Fitting a helical minibinder to a Pseudomonas DUF2591 protein

A surface that mixes charged side chains with exposed rings poses a double problem: a binder must cover the nonpolar parts while finding partners for the charges it takes out of water. The site on this Pseudomonas DUF2591 domain-containing protein was such a surface, spread over strands and loops. All structures and binding outcomes here were computed, with no experimental measurements behind them.

Target sequence: MSHLVSVRTEDLAGPALVWAIETIEGAAPPSAGQLQLAFCAAPADDAQCERLITKYSVWVEPGHRADWVADTKRDPFQRVHGETRAIAVCRAVLAKAIGKTCSVPAELV

Starting minibinder, 81 residues: MRELIELSEELLRVLRRLNERYYRMGKRIHEEAKREAEGLPREEGKRVIARAFYAIKDYADDYGSEEARRIVERFKRAFAQ

Co-folded model of the target and the binder:
């Protein structure tokens, strides 16, 4: 049976966010089982973040609630937030590449 | 462009009634955006103004203001023109 569920891109977190970003950027995306076991602290390291920022023309800055805000330079209406810079960047990339919702494995939500 | 700037200033007036510190932060963001937009082609300037508008909206969202929501809808319509 399909084990994918629809999640708002602005709400993607933890393993679901990692899975989603690696699915569009990785050559061989990780399995949901691997991600459940790994406890990902961040969806991308600093080098990956810089590559994503460049590739998708991401604008990212600190927000007023000790969070981060990001969009792509061409669409201020796809403004997303994240608890960390990496979270905000990855959510902005997914919002541009996929849209307002993403289908992710149910076990990662 | 003028309508977008006016709407941003309407939102700032709402924000001022809600939180004076947020208003001062939003005002600075708005004034910097206006200066930046002056040096840009029209479409790029509109996007600079819109980014600033949405940064100000983030402050207002803490309060769930219906007045702010109506201004946001007007901004979206004006931006599309």
């Amino acid at each position: 049976m399909s084990h994918l569920v629809s999640v708002r891109t602005e709400d993607l977190a933890g393993p679901a966010l990692v899975w989603a970003i690696e699915t569009i950027e990785g050559a061989a995306p990780p399995s949901a089982g691997q991600l459940q076991l790994a406890f990902c602290a961040a969806p991308a390291d600093d080098a990956q973040c810089e590559r994503l920022i460049t590739k998708y023309s991401v604008w990212v800055e600190p927000g007023h609630r000790a969070d981060w805000v990001a969009d792509t330079k061409r669409d201020p209406f796809q403004r997303v937030h994240g608890e960390t810079r990496a979270i905000a960047v990855c959510r902005a990339v997914l919002a541009k590449a996929i849209g307002k919702t993403c289908s992710v494995p149910a076990e990662l939500v | 462009m003028r309508e977008l700037i006016e709407l941003s200033e309407e939102l700032l007036r709402v924000l001022r009634r809600l939180n004076e510190r947020y208003y001062r932060m939003g005002k600075r963001i708005h004034e910097e955006a206006k200066r930046e937009a002056e040096g840009l082609p029209r479409e790029e300037g509109k996007r600079v103004i819109a980014r600033a508008f949405y940064a100000i909206k983030d402050y207002a969202d803490d309060y769930g203001s219906e007045e702010a929501r109506r201004i946001v809808e007007r901004f979206k319509r004006a931006f599309a023109q």

The binder met the target mainly through helix 3, with support from helices 2 and 4. Each candidate carried mutations in the binder and was compared with the reference, meaning the best design so far, initially the starting sequence.

The first candidate changed arginine 51 to phenylalanine. On helix 3, Arg51 lay against target Trp59 and formed a salt bridge with target Asp71. After this mutation, the binder was predicted to bind more loosely. No reliable arrangement of the complex emerged, but a neutral ring could not have kept the salt bridge.

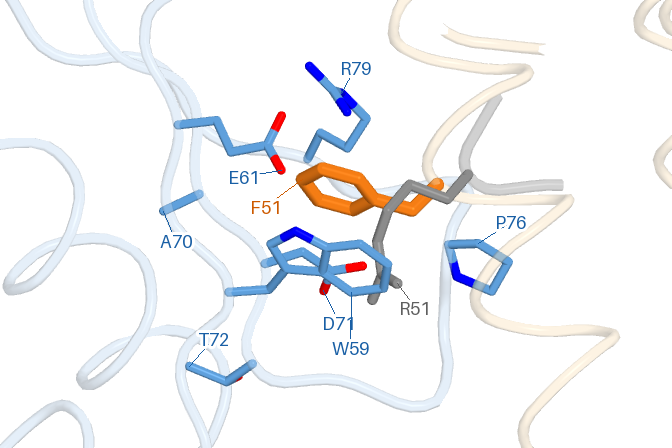
Arginine 51 to phenylalanine near target Trp59 and Asp71, with the old side chain gray, the new one orange and target residues blue. Only one of the repeated predictions is pictured each time, with dashes for its possible hydrogen bonds; the description keeps to bonds found in a majority of the models.

Arginine 51 to asparagine was paired with aspartate 62 to asparagine. Asp62, further along helix 3, hydrogen-bonded to target His64 and formed a salt bridge with target Arg65. When both mutations entered the reference, predicted binding weakened. The binder again could not be placed with confidence. Each mutation removed a paired charge, so either could have been responsible.

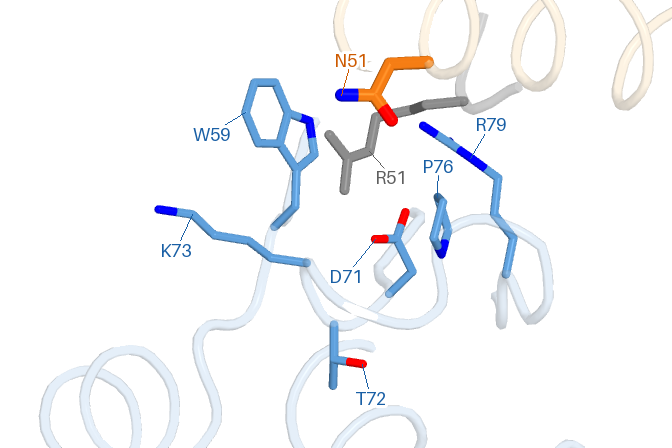
Arginine 51 to asparagine near target Trp59 and Asp71.

Isoleucine 29 to arginine altered a helix 2 residue that had no consistent contact with the target. In this variant, modelled recognition of the target was better, and it became the reference. Arg29 formed a salt bridge with target Glu61, and binder Asp62 now also rested against target His64. The long, positive side chain probably helped by reaching an acid that isoleucine could not use.

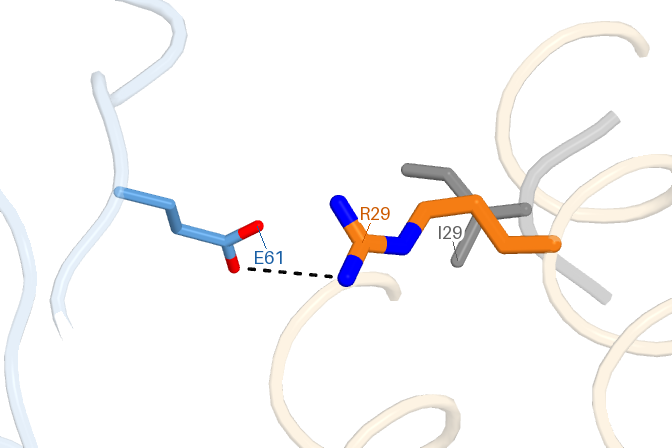
Isoleucine 29 to arginine beside target Glu61.

Arginine 47 to histidine came with aspartate 62 to proline. Arg47, on helix 3, lay against target Arg74 and Pro76 and hydrogen-bonded to the Arg74 backbone, while Asp62 held target His64 and Arg65. Once these mutations were introduced, the computed interaction weakened. His47 kept the packing without the hydrogen bond, and Pro62 only grazed Arg65, although binder Ala50 gained contact with Pro76. Lost polar contacts or a proline-strained helix could explain the decline.

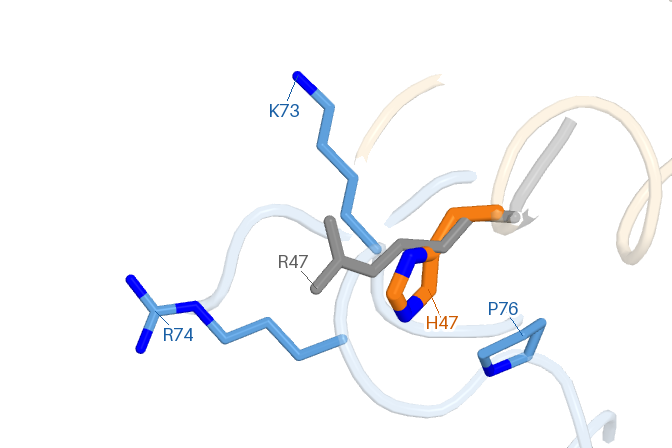
Arginine 47 to histidine near target Arg74 and Pro76.

Tyrosine 22 to alanine was combined with aspartate 58 to glutamate. Tyr22, on helix 2, leaned on target His64, while Asp58, on helix 3, made a salt bridge to target Arg79 and a hydrogen bond to target His81. Were the binder to take on both, the expected result would be a large loss of binding. No dependable structure was obtained, and the effects of the missing ring and the longer acid could not be separated.

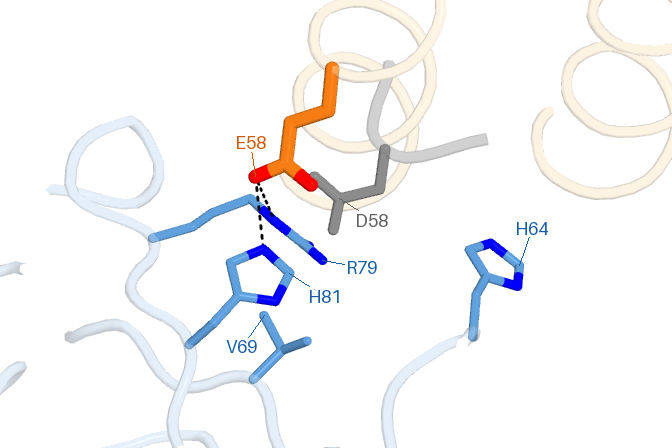
Aspartate 58 to glutamate near target Arg79 and His81.

Valine 72 to leucine enlarged a helix 4 residue with no lasting target contact. This was predicted to leave the binder holding the target about as tightly, so the reference stayed. Leu72 made no stable contact either. Binder Arg47 lost its hydrogen bond to the target backbone, which suggested that this bond mattered little.

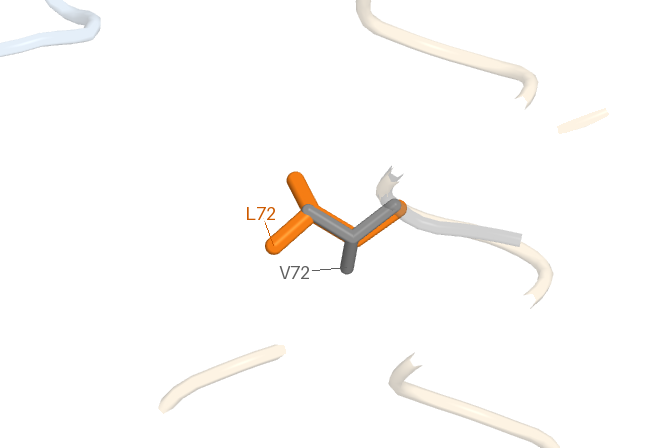
Valine 72 to leucine, with no target residue close enough to draw.

Alanine 55 to leucine added bulk on helix 3, where the alanine just brushed target Arg79. After this mutation, the binder was expected to bind less tightly. Leu55 pressed against Arg79, but binder Arg47 lost its packing against target Arg74. The larger residue may have shifted the helix, buying one contact at the expense of the overall fit.

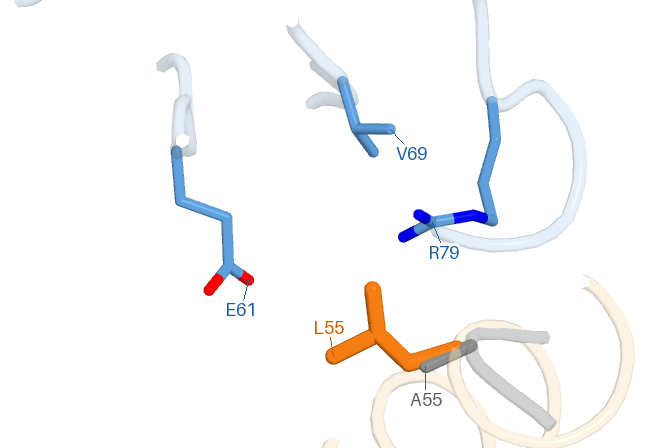
Alanine 55 to leucine near target Glu61, Val69 and Arg79.

Tyrosine 59 to methionine was tried together with valine 72 to leucine. Binder Tyr59, on helix 3, rested on target His64, while Val72 had no regular partner. When the pair was introduced, predicted binding improved, and both mutations were carried forward. Met59 still met His64, and Leu72 remained unengaged. Binder Ala50 gained contact with target Pro76, and binder Arg47 lost its backbone hydrogen bond. Because Leu72 alone had been neutral, the gain probably came from methionine, whose flexible chain may have fitted better than a ring.

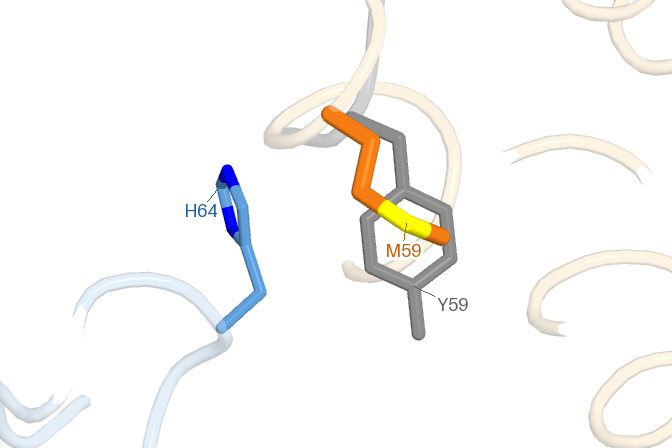
Tyrosine 59 to methionine beside target His64.

Tyrosine 22 to serine and arginine 29 to lysine changed the helix 2 partners of target His64 and Glu61. In this variant, computed recognition was far poorer. Lys29 kept the salt bridge, whereas Ser22 lost touch with the target. That pointed toward the loss of bulk at position 22, although lysine could not be cleared of blame.

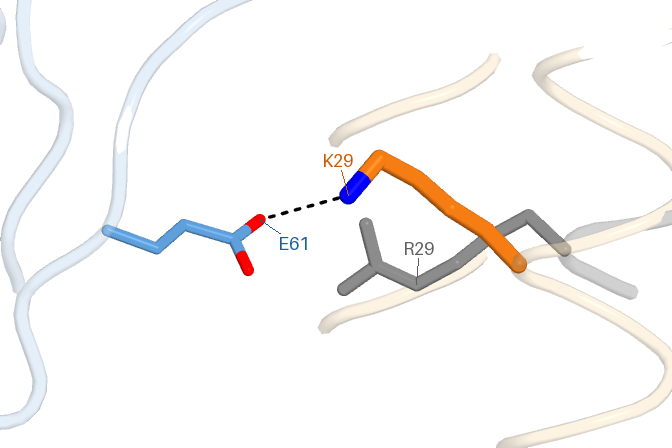
Arginine 29 to lysine beside target Glu61.

Phenylalanine 75 to tyrosine added a hydroxyl to a helix 4 ring that lay against target Phe77. Once it was introduced, the modelled interaction persisted at about the same strength, and the reference was retained. Tyr75 only skimmed Phe77, so close contact here seemed dispensable.

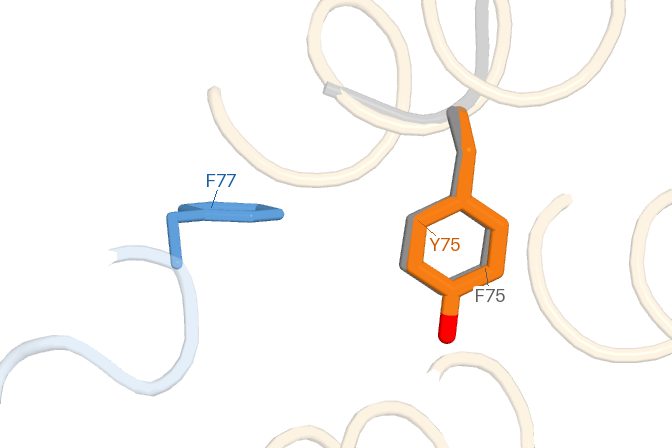
Phenylalanine 75 to tyrosine beside target Phe77.

Methionine 59 to tryptophan revisited a binder position facing target His64. Were the binder to adopt it, a large loss of binding would be expected. The tryptophan still lay against His64, so the contacts alone did not explain the drop. With methionine favored over tyrosine too, the space may have been ill suited to large, rigid rings.

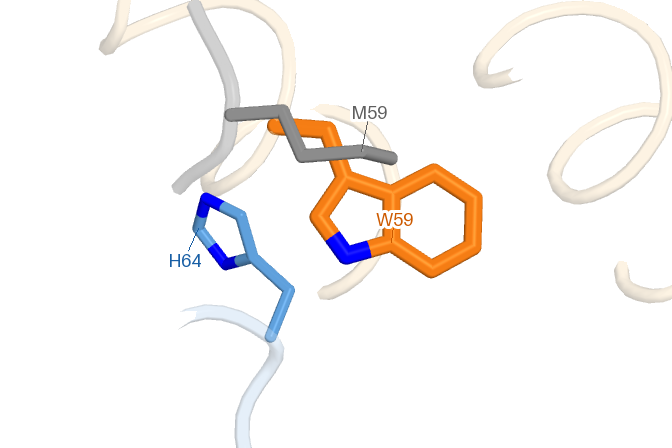
Methionine 59 to tryptophan beside target His64.

Aspartate 62 to glycine removed the side chain that engaged target His64 and Arg65. As modelled, this left the binder gripping the target less tightly. Gly62 retained only a faint contact with Arg65. The missing hydrogen bond and salt bridge were the likely cause, perhaps compounded by glycine's tendency to loosen helices.

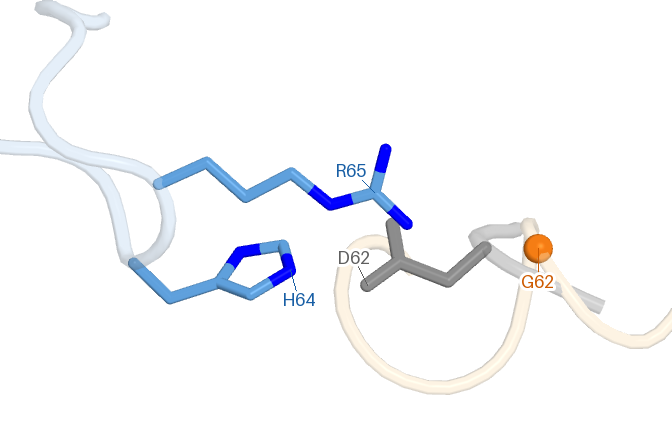
Aspartate 62 to glycine near target His64 and Arg65.

Phenylalanine 75 to arginine replaced the ring beside target Phe77 with a positive charge. After this mutation, the binder was predicted to bind more loosely. Arg75 hardly reached Phe77, but the same had been true of the tolerated tyrosine. The cost may instead have come from losing the ring or adding a cation near an arginine-rich site.

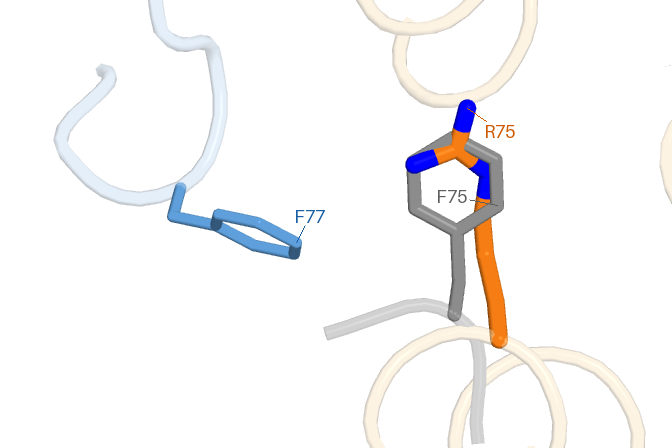
Phenylalanine 75 to arginine beside target Phe77.

Aspartate 58 to tyrosine replaced the acid that linked target Arg79 and His81. When it was introduced into the reference, predicted binding weakened greatly. Tyr58 spread across target His64, Arg65, Asp67, Val69 and His81 and hydrogen-bonded to Asp67. Binder Arg51 gained a backbone hydrogen bond with Arg79, while binder Phe75 left target Phe77. The new contacts apparently could not repay the lost salt bridge and altered fit.

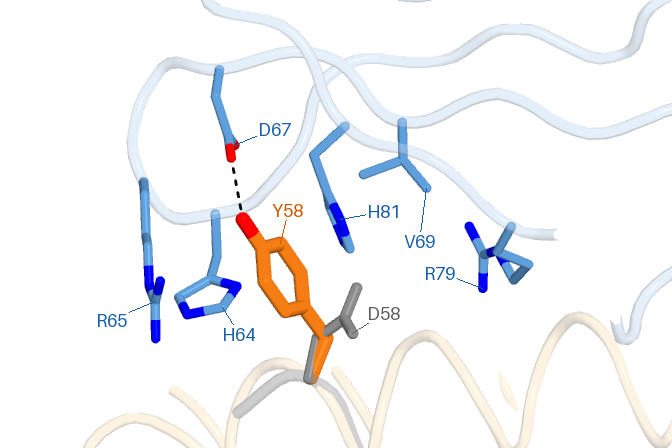
Aspartate 58 to tyrosine near target His64, Asp67, Arg79 and His81.

Tyrosine 54 to methionine changed a helix 3 residue lying against target Phe77 and Arg79. In this variant, modelled recognition was better, and it became the reference. Met54 kept both contacts, binder Ala50 and Leu72 now reached Phe77, and binder Asp58 settled against Arg79. The slimmer side chain probably let its neighbors close in on the target.

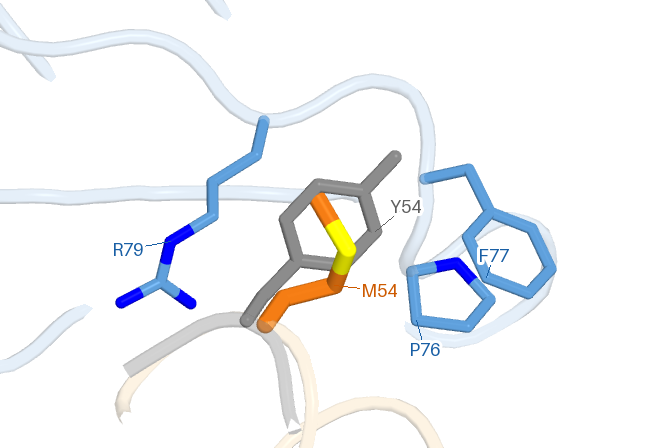
Tyrosine 54 to methionine near target Pro76, Phe77 and Arg79.

Aspartate 62 to tyrosine put a ring in place of the acid that held target His64 and Arg65. Once it was introduced, the computed interaction weakened. Tyr62 lay along Arg65 but made neither the salt bridge nor the His64 contacts. Since glycine had also fallen short, the position seemed to depend on the carboxylate more than on size.

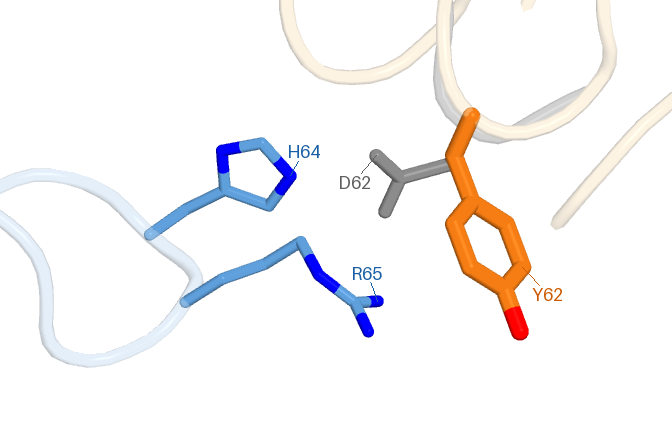
Aspartate 62 to tyrosine near target His64 and Arg65.

Aspartate 58 to histidine offered a polar ring where the acid engaged target Arg79 and His81. Were the binder to take it on, the predicted result would be a severe loss of binding. His58 hydrogen-bonded to target His64 and touched both target histidines but abandoned Arg79, and binder Arg47 came away from target Pro76. As with tyrosine, losing the charge pair was the probable cause.

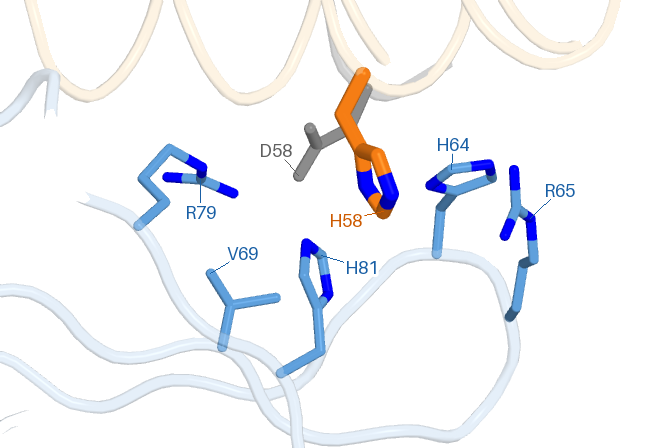
Aspartate 58 to histidine near target His64, Arg79 and His81.

Tyrosine 22 to leucine exchanged the ring on target His64 for a branched nonpolar chain. This was expected to leave the binder attached about as tightly, and the reference kept its tyrosine. Leu22 made only glancing contact with His64. Set beside the alanine and serine candidates, each with a second mutation, this hinted that bulk mattered more than aromaticity.

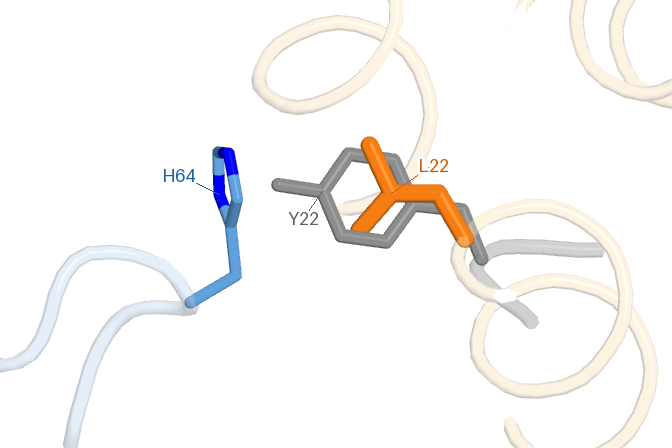
Tyrosine 22 to leucine beside target His64.

Arginine 47 to lysine was combined with phenylalanine 75 to tyrosine. Arg47 rested on target Arg74 and Pro76, and Phe75 on target Phe77. After both mutations, the binder was predicted to bind much as before, and neither was kept. Lys47 touched only Arg74, while Tyr75 stayed against Phe77. Preserving the charge and the ring was apparently enough.

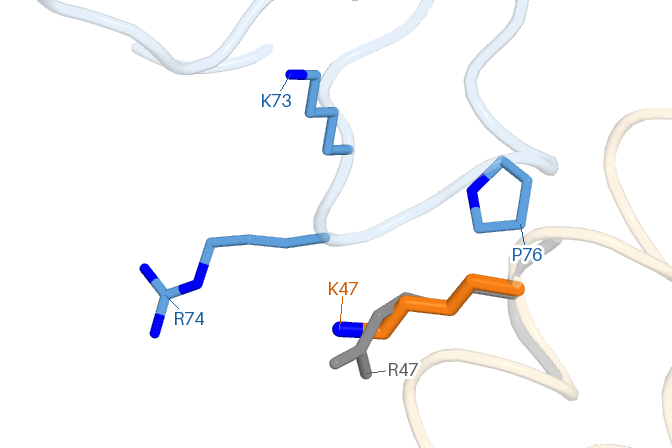
Arginine 47 to lysine near target Arg74 and Pro76.

The best design overall carried isoleucine 29 to arginine, tyrosine 54 to methionine, tyrosine 59 to methionine and valine 72 to leucine. It was predicted to bind far better than the start, with a confidently modelled interface.

Final sequence: MRELIELSEELLRVLRRLNERYYRMGKRRHEEAKREAEGLPREEGKRVIARAFMAIKDMADDYGSEEARRILERFKRAFAQ

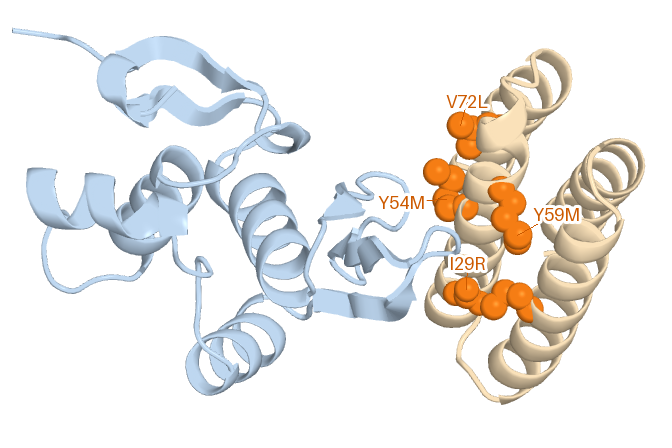
The whole final complex, with the target pale blue, the binder pale orange and side chains that differ from the start as orange spheres.

The predictions favored a binder that matched the target's charges: Asp58 for target Arg79 and His81, Asp62 for target His64 and Arg65, Arg51 for target Asp71 and Trp59, and Arg29 for target Glu61. For packing, they preferred flexible methionine to tyrosine at binder positions 54 and 59, and accepted tyrosine or leucine at 22. Target Phe77 was surrounded by binder Ala50, Met54, Leu72, Phe75, Lys76 and Phe79, with tyrosine also tolerated at 75. Position 47, facing target Arg74, accepted lysine as well as arginine.

The changes to avoid in the binder were removing the charge at 51, 58 or 62, placing tryptophan at 59, leucine at 55 or arginine at 75, and possibly shrinking residue 22 to a very small side chain. At the two aspartates, no ring that was tried made up for the lost salt bridge in predicted binding, however much of the target it touched.